Researcher: The nanobody covers a helical face and a neighbouring loop of its target, a methylated-DNA-[protein]-cysteine S-methyltransferase DNA binding domain-containing protein from Actinomycetes.

The target sequence is: MDARRELIIERVLRCVELVPPGRVASYGAIAAICGIGPRQVGSIMRHYGSGVPWWRITSHAGDIGGDHHDAARPIWAEEGIELKPNGLGCRYADYAADMAELERRWREAIADLPDPDAVDLDASA

The starting nanobody is: QLQLVESGGGLVQAGGSMRLSCAASRNVFGDDVGWHRQAPGKQRELVAKISIVTTSYADSVKGRFTISRDNTKNTVYLQMNSLKVEDTAVYYCAARKRSSPEVYWGQGTQVTVSS

With each chain numbered sequentially, not by an antibody scheme, how do they meet?

Modeller: The target helix presents acidic E6, E10 and E17 among hydrophobic L7, I9 and L13, with Y48 nearby. The binder meets this surface with F29 in CDR1, I52 and V53 in CDR2, and R98 in CDR3. All structures and outcomes here are computed, not measured.

Researcher: Each variant is compared with the baseline, the best design so far. Binder F29 rests against target M1, E6, I9 and Y48. What does F29R do?

Modeller: It outperforms the start in silico and becomes the baseline. R29 lies against target H47 and Y48, while binder I52 gains contact with target I9. Arginine's long, flexible chain may suit those rings.

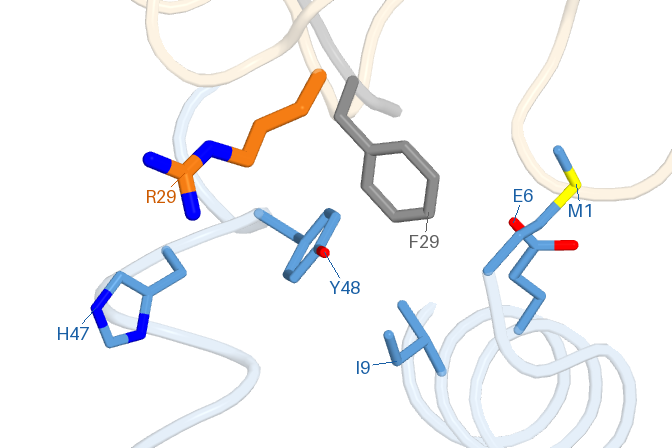
F29R, with the old side chain gray, the new one orange, and target M1, E6, I9, H47 and Y48 blue. Each close-up shows one of several predicted models, with close polar atoms joined by dashes; the description keeps to bonds found in a majority of the models.

Researcher: In CDR3, S99 only grazes target E17, G51 and P53. What about S99N?

Modeller: Predicted binding is stronger, so N99 is kept. It hydrogen-bonds to target E17 and the backbone of G51, and binder K97 and R98 gain contacts with the target loop. The longer amide probably reaches partners that serine cannot.

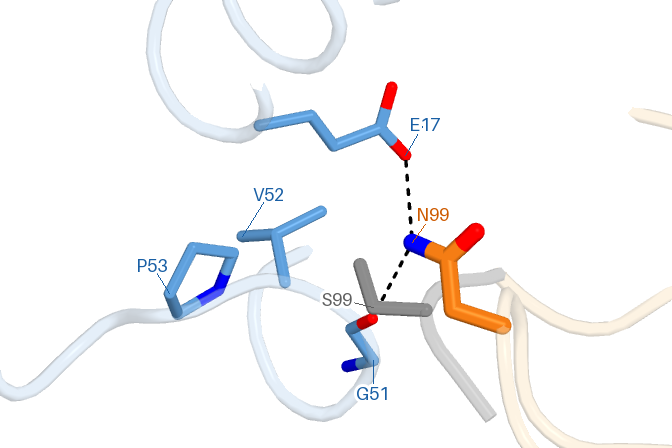
S99N beside target E17, G51, V52 and P53.

Researcher: Binder R98 forms salt bridges with target E10 and E17 and touches L13 and G51, but sits near the target's positive R14. How does R98V fare?

Modeller: It underperforms badly in silico. No reliable binding pose emerges, plausibly because a short, neutral side chain cannot bridge the glutamates.

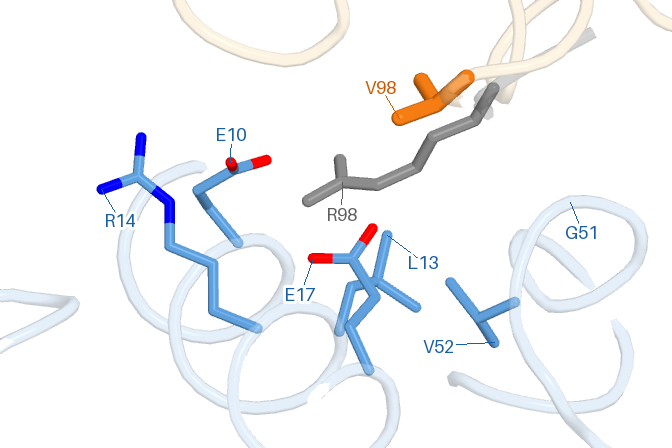
R98V overlaid on the baseline pose, with target E10, L13, R14 and E17.

Researcher: And R98Q, placing a polar amide between those glutamates?

Modeller: Predicted binding is far weaker, and the binder's placement is uncertain. Glutamine can donate hydrogen bonds, but these apparently cannot replace the salt bridges.

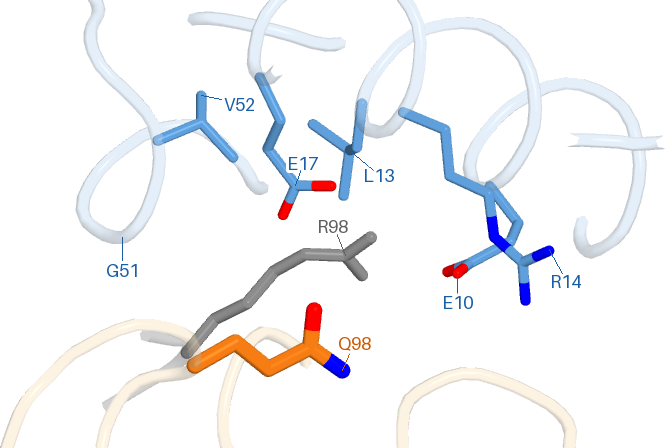
R98Q overlaid on the baseline pose, near target E10, L13 and E17.

Researcher: R98K keeps the positive charge facing them. What happens?

Modeller: It also underperforms by a wide margin in silico, with no dependable pose. Charge alone seems insufficient: arginine's longer reach and flat guanidinium, which donates hydrogen bonds in several directions, may be needed to span target E10 and E17.

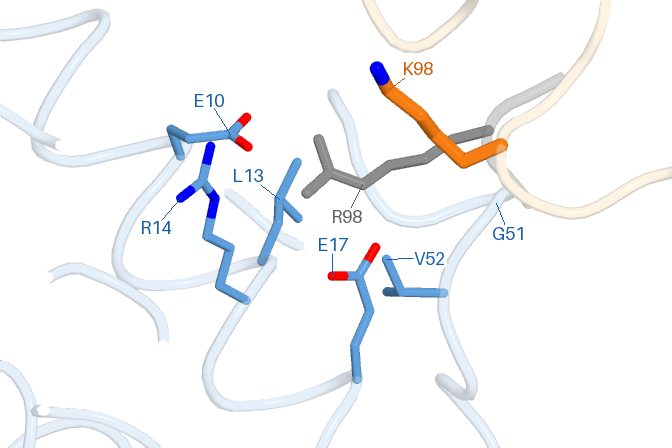
R98K overlaid on the baseline pose, with target E10, R14 and E17.

Researcher: Next door, binder K97 lies against target S50 and G51. What does K97N give?

Modeller: Much weaker predicted binding. The complex is too uncertain to assign new contacts, so this variant alone cannot say whether losing lysine or introducing asparagine is responsible.

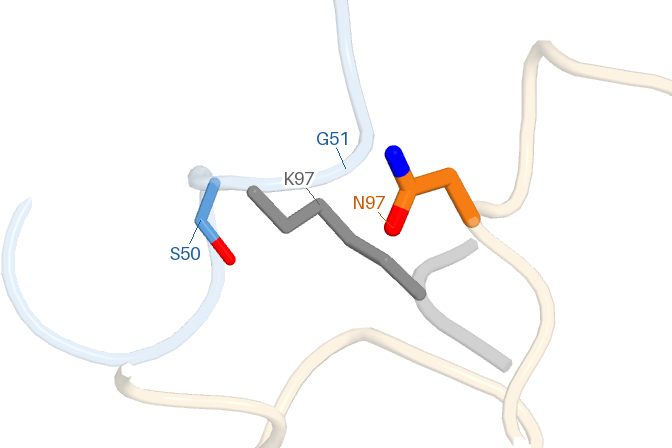
K97N beside target S50 and G51.

Researcher: How about R98Y, putting a ring where arginine meets target E10, L13 and E17?

Modeller: In silico it underperforms heavily and finds no convincing pose. Tyrosine could in principle cover the leucine, but it offers the glutamates no countercharge.

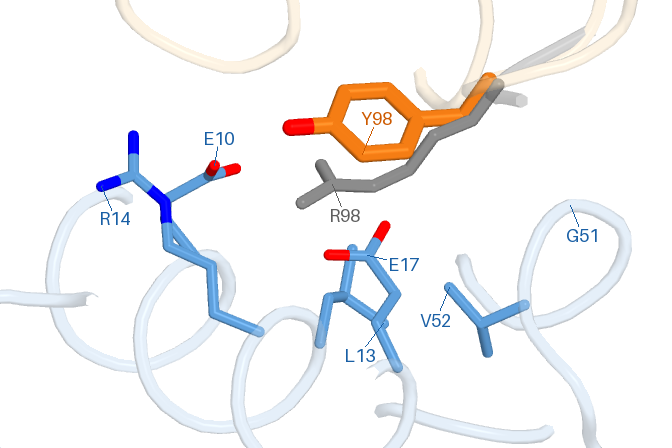
R98Y overlaid on the baseline pose, near target E10, L13 and E17.

Researcher: Binder G30 brushes target Y48, and binder V53 contacts target E6, L7 and E10. What comes of G30P/V53K?

Modeller: Predicted binding is far weaker, without a trustworthy arrangement of the chains. Proline may distort CDR1, or lysine may fit poorly despite the nearby acids, but the two effects cannot be separated.

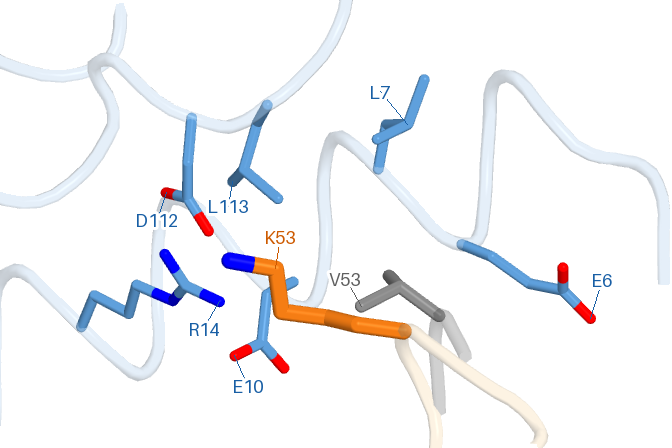
V53K overlaid on the baseline pose, with target E6, L7, E10 and L113.

Researcher: What does V53H do on its own, at that same patch?

Modeller: It underperforms the baseline in silico. H53 keeps target E10 but loses E6 and L7, and binder R98 loses target G51. Compact valine probably fits against the helix better than a polar ring.

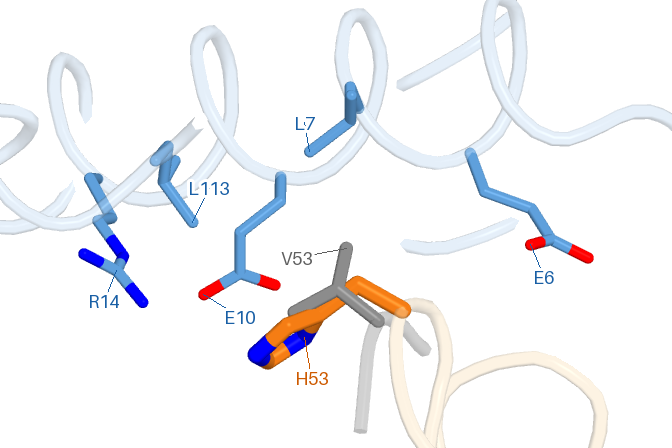
V53H among target E6, L7, E10, R14 and L113.

Researcher: Returning to the binder lysine against target S50 and G51, what about K97L?

Modeller: Predicted binding is stronger, and L97 joins the baseline. It makes no consistent target contact. Elsewhere, binder N27 gains a hydrogen bond to the backbone of target H47, while binder R98 loses target G51. Lysine's contacts thus look dispensable. Leucine may support the loop's shape where asparagine does not, though the contacts do not establish that.

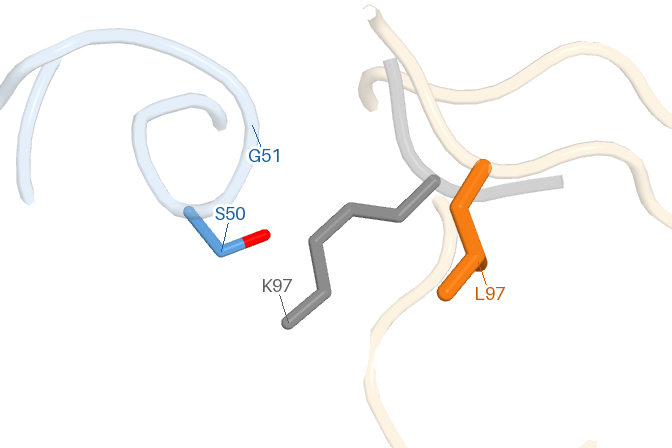
K97L beside target S50 and G51.

Researcher: G30T adds a side chain where CDR1 only skims target Y48. How does it compare?

Modeller: This variant underperforms in silico. T30 packs against target L13 and Y48, and binder N27 and R29 make new interactions with that tyrosine. However, R29 leaves target H47 and approaches the target's positive R5, and binder I52 loses target Y48. The rearrangement may cost more than the added contacts return.

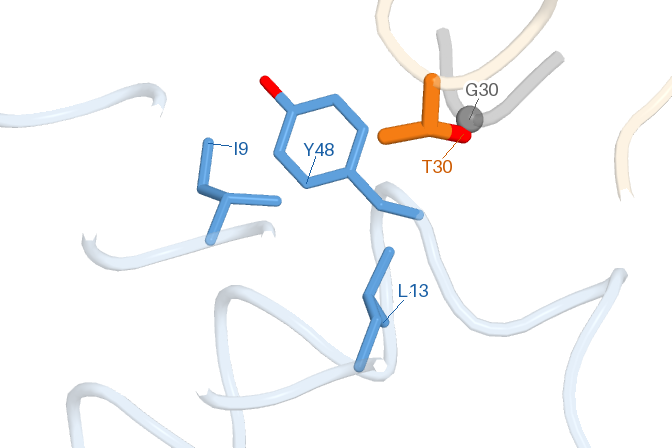
G30T with target I9, L13 and Y48.

Researcher: Binder R29 lies against target H47 and Y48. What if R29F restores the starting residue?

Modeller: Predicted binding is much weaker, and the pose shifts. F29 meets target E6, I9 and Y48, and the binder's framework R69 forms a salt bridge with target E6. Binder I52 trades target I9 and Y48 for E10, which binder V53 loses. The shift may leave CDR2 less well seated.

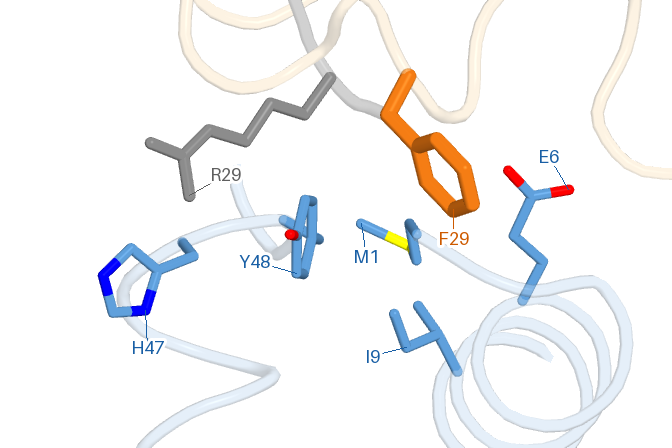
R29F with target M1, E6, I9, H47 and Y48.

Researcher: And R29F/G30A, changing both that arginine and the glycine beside target Y48?

Modeller: The pair outperforms the baseline in silico, and both mutations carry forward. F29 contacts target M1, E6, I9 and Y48, while A30 only grazes target L13 and Y48. Binder V53 gains target L113 and binder R69 pairs with target E6, although binder I52 loses target I9 and Y48. Alanine is the sole difference from the previous variant, so it accounts for the turnaround. It may steady a flexible loop without threonine's bulk.

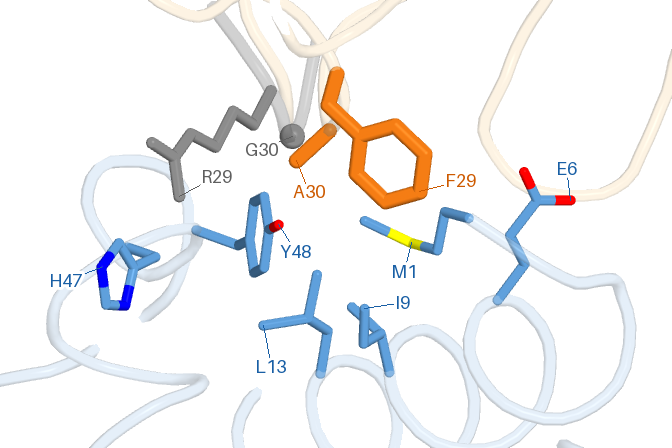
R29F/G30A with target M1, E6, I9, L13 and Y48.

Researcher: Binder V53 now touches target L7, E10 and L113. What does V53H do in this setting?

Modeller: Predicted binding is weaker. Histidine retains only target L113, again suggesting that valine fits the helix better.

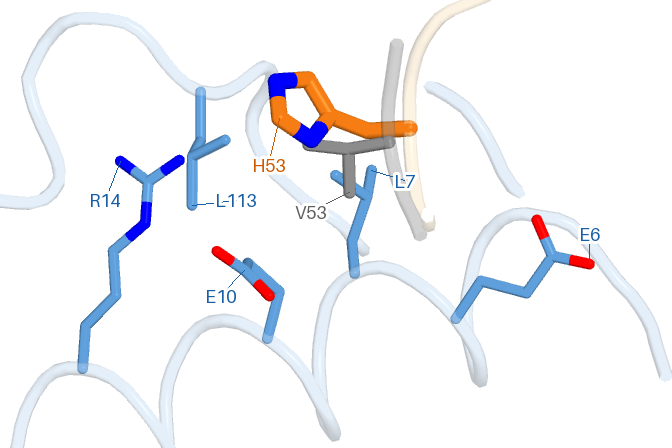
V53H near target L7, E10 and L113.

Researcher: Binder N99 hydrogen-bonds to target E17 and the G51 backbone. What is the effect of N99Q?

Modeller: It underperforms sharply in silico. Q99 still touches target E17, but the hydrogen bonds disappear. The extra methylene probably carries the amide out of alignment.

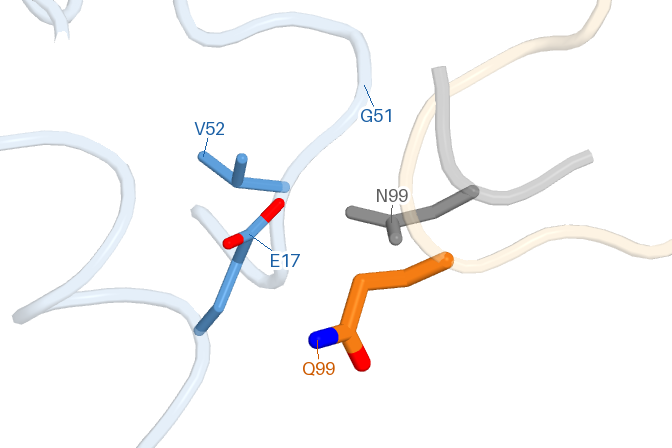
N99Q beside target E17, G51 and V52.

Researcher: Binder R98 still bridges target E10 and E17 across L13. What about R98T?

Modeller: Far weaker predicted binding follows, with no settled pose. Threonine lacks both the reach and the charge that this position seems to need.

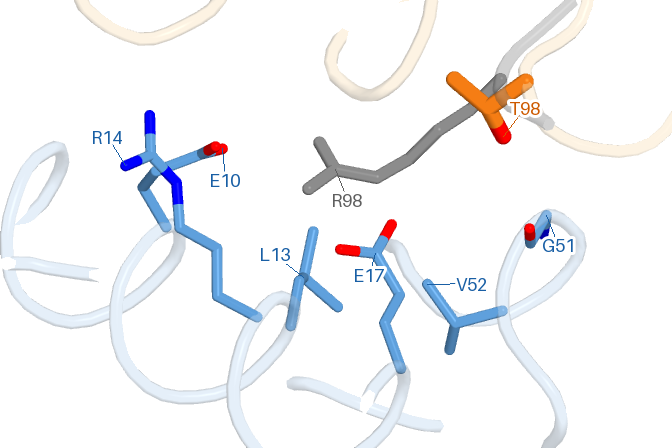
R98T overlaid on the baseline pose, with target E10, L13 and E17.

Researcher: In CDR1, N27 lightly touches target H47 and Y48. How does N27F fare?

Modeller: It underperforms greatly in silico, and the binder cannot be placed reliably. Such light contacts do not explain the size of the loss, though a bulky ring might crowd the site or reshape CDR1.

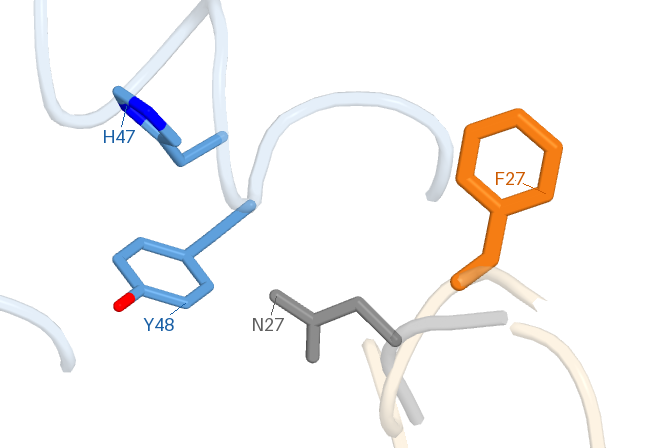
N27F overlaid on the baseline pose, beside target H47 and Y48.

Researcher: F29Y/N99E changes the ring against target M1, E6, I9 and Y48, and the amide bonded to target E17 and G51. What results?

Modeller: Predicted binding is much weaker, with no credible pose. E99 could repel target E17, or the hydroxyl of Y29 could fit poorly, but neither mutation is isolated.

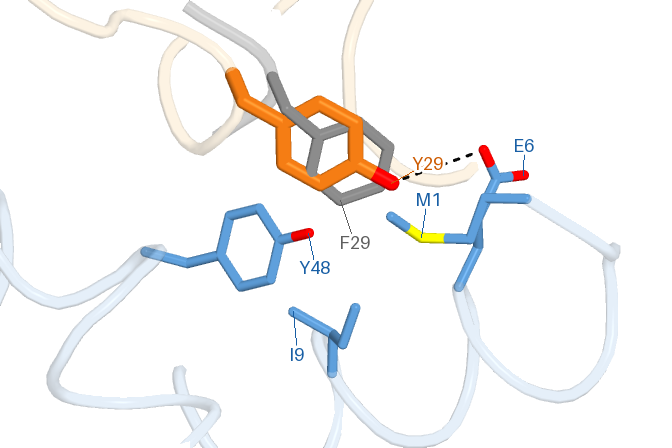
F29Y with target M1, E6, I9 and Y48.

Researcher: And V53Y/R98Y, replacing the valine against target L7, E10 and L113 along with the arginine between the glutamates?

Modeller: The variant underperforms severely in silico, leaving the pose unresolved. R98Y alone has that effect on an earlier baseline, so this says little about V53Y.

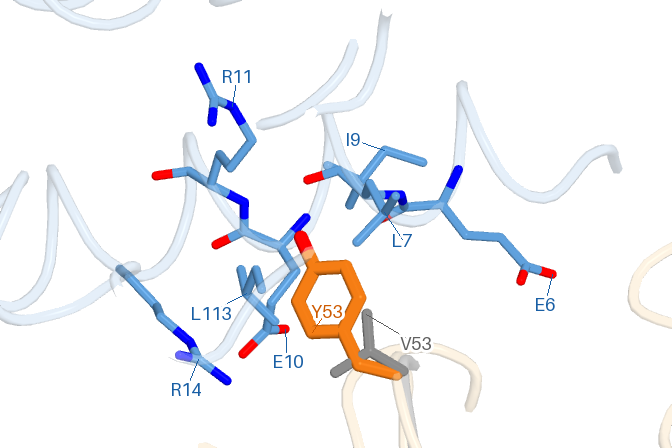
V53Y overlaid on the baseline pose, with target L7, E10 and L113.

Researcher: Which design ranks highest overall?

Modeller: The one carrying G30A/K97L/S99N relative to the start, with phenylalanine back at position 29. Its predicted binding is far stronger than the start's, and its modelled interface is moderately confident.

Its sequence is: QLQLVESGGGLVQAGGSMRLSCAASRNVFADDVGWHRQAPGKQRELVAKISIVTTSYADSVKGRFTISRDNTKNTVYLQMNSLKVEDTAVYYCAARLRNSPEVYWGQGTQVTVSS

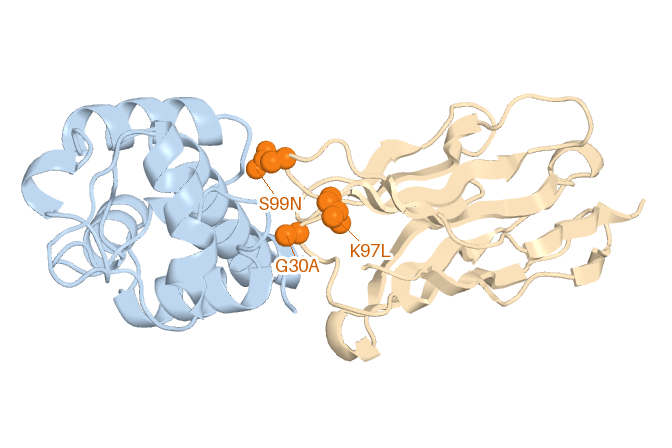
The final complex, with the target pale blue, the binder pale orange, and side chains that differ from the start as orange spheres.

Researcher: What does this target want from a binder?

Modeller: The predictions favor arginine at binder position 98, spanning target E10 and E17, and asparagine at 99, linking target E17 to the G51 backbone. They favor compact valine at 53 against the helix, with framework R69 pairing with target E6. In CDR1, phenylalanine at 29 covers target I9 and Y48 and does well with alanine at 30; with glycine there, arginine at 29 is preferred. Leucine is favored at 97, probably for an indirect reason.

They argue against replacing binder R98, even with lysine, or lengthening N99 to glutamine. They also disfavor histidine at 53, asparagine at 97, phenylalanine at 27 and, at least beside R29, threonine at 30. On this surface, side-chain length and shape appear to matter as much as matching charge.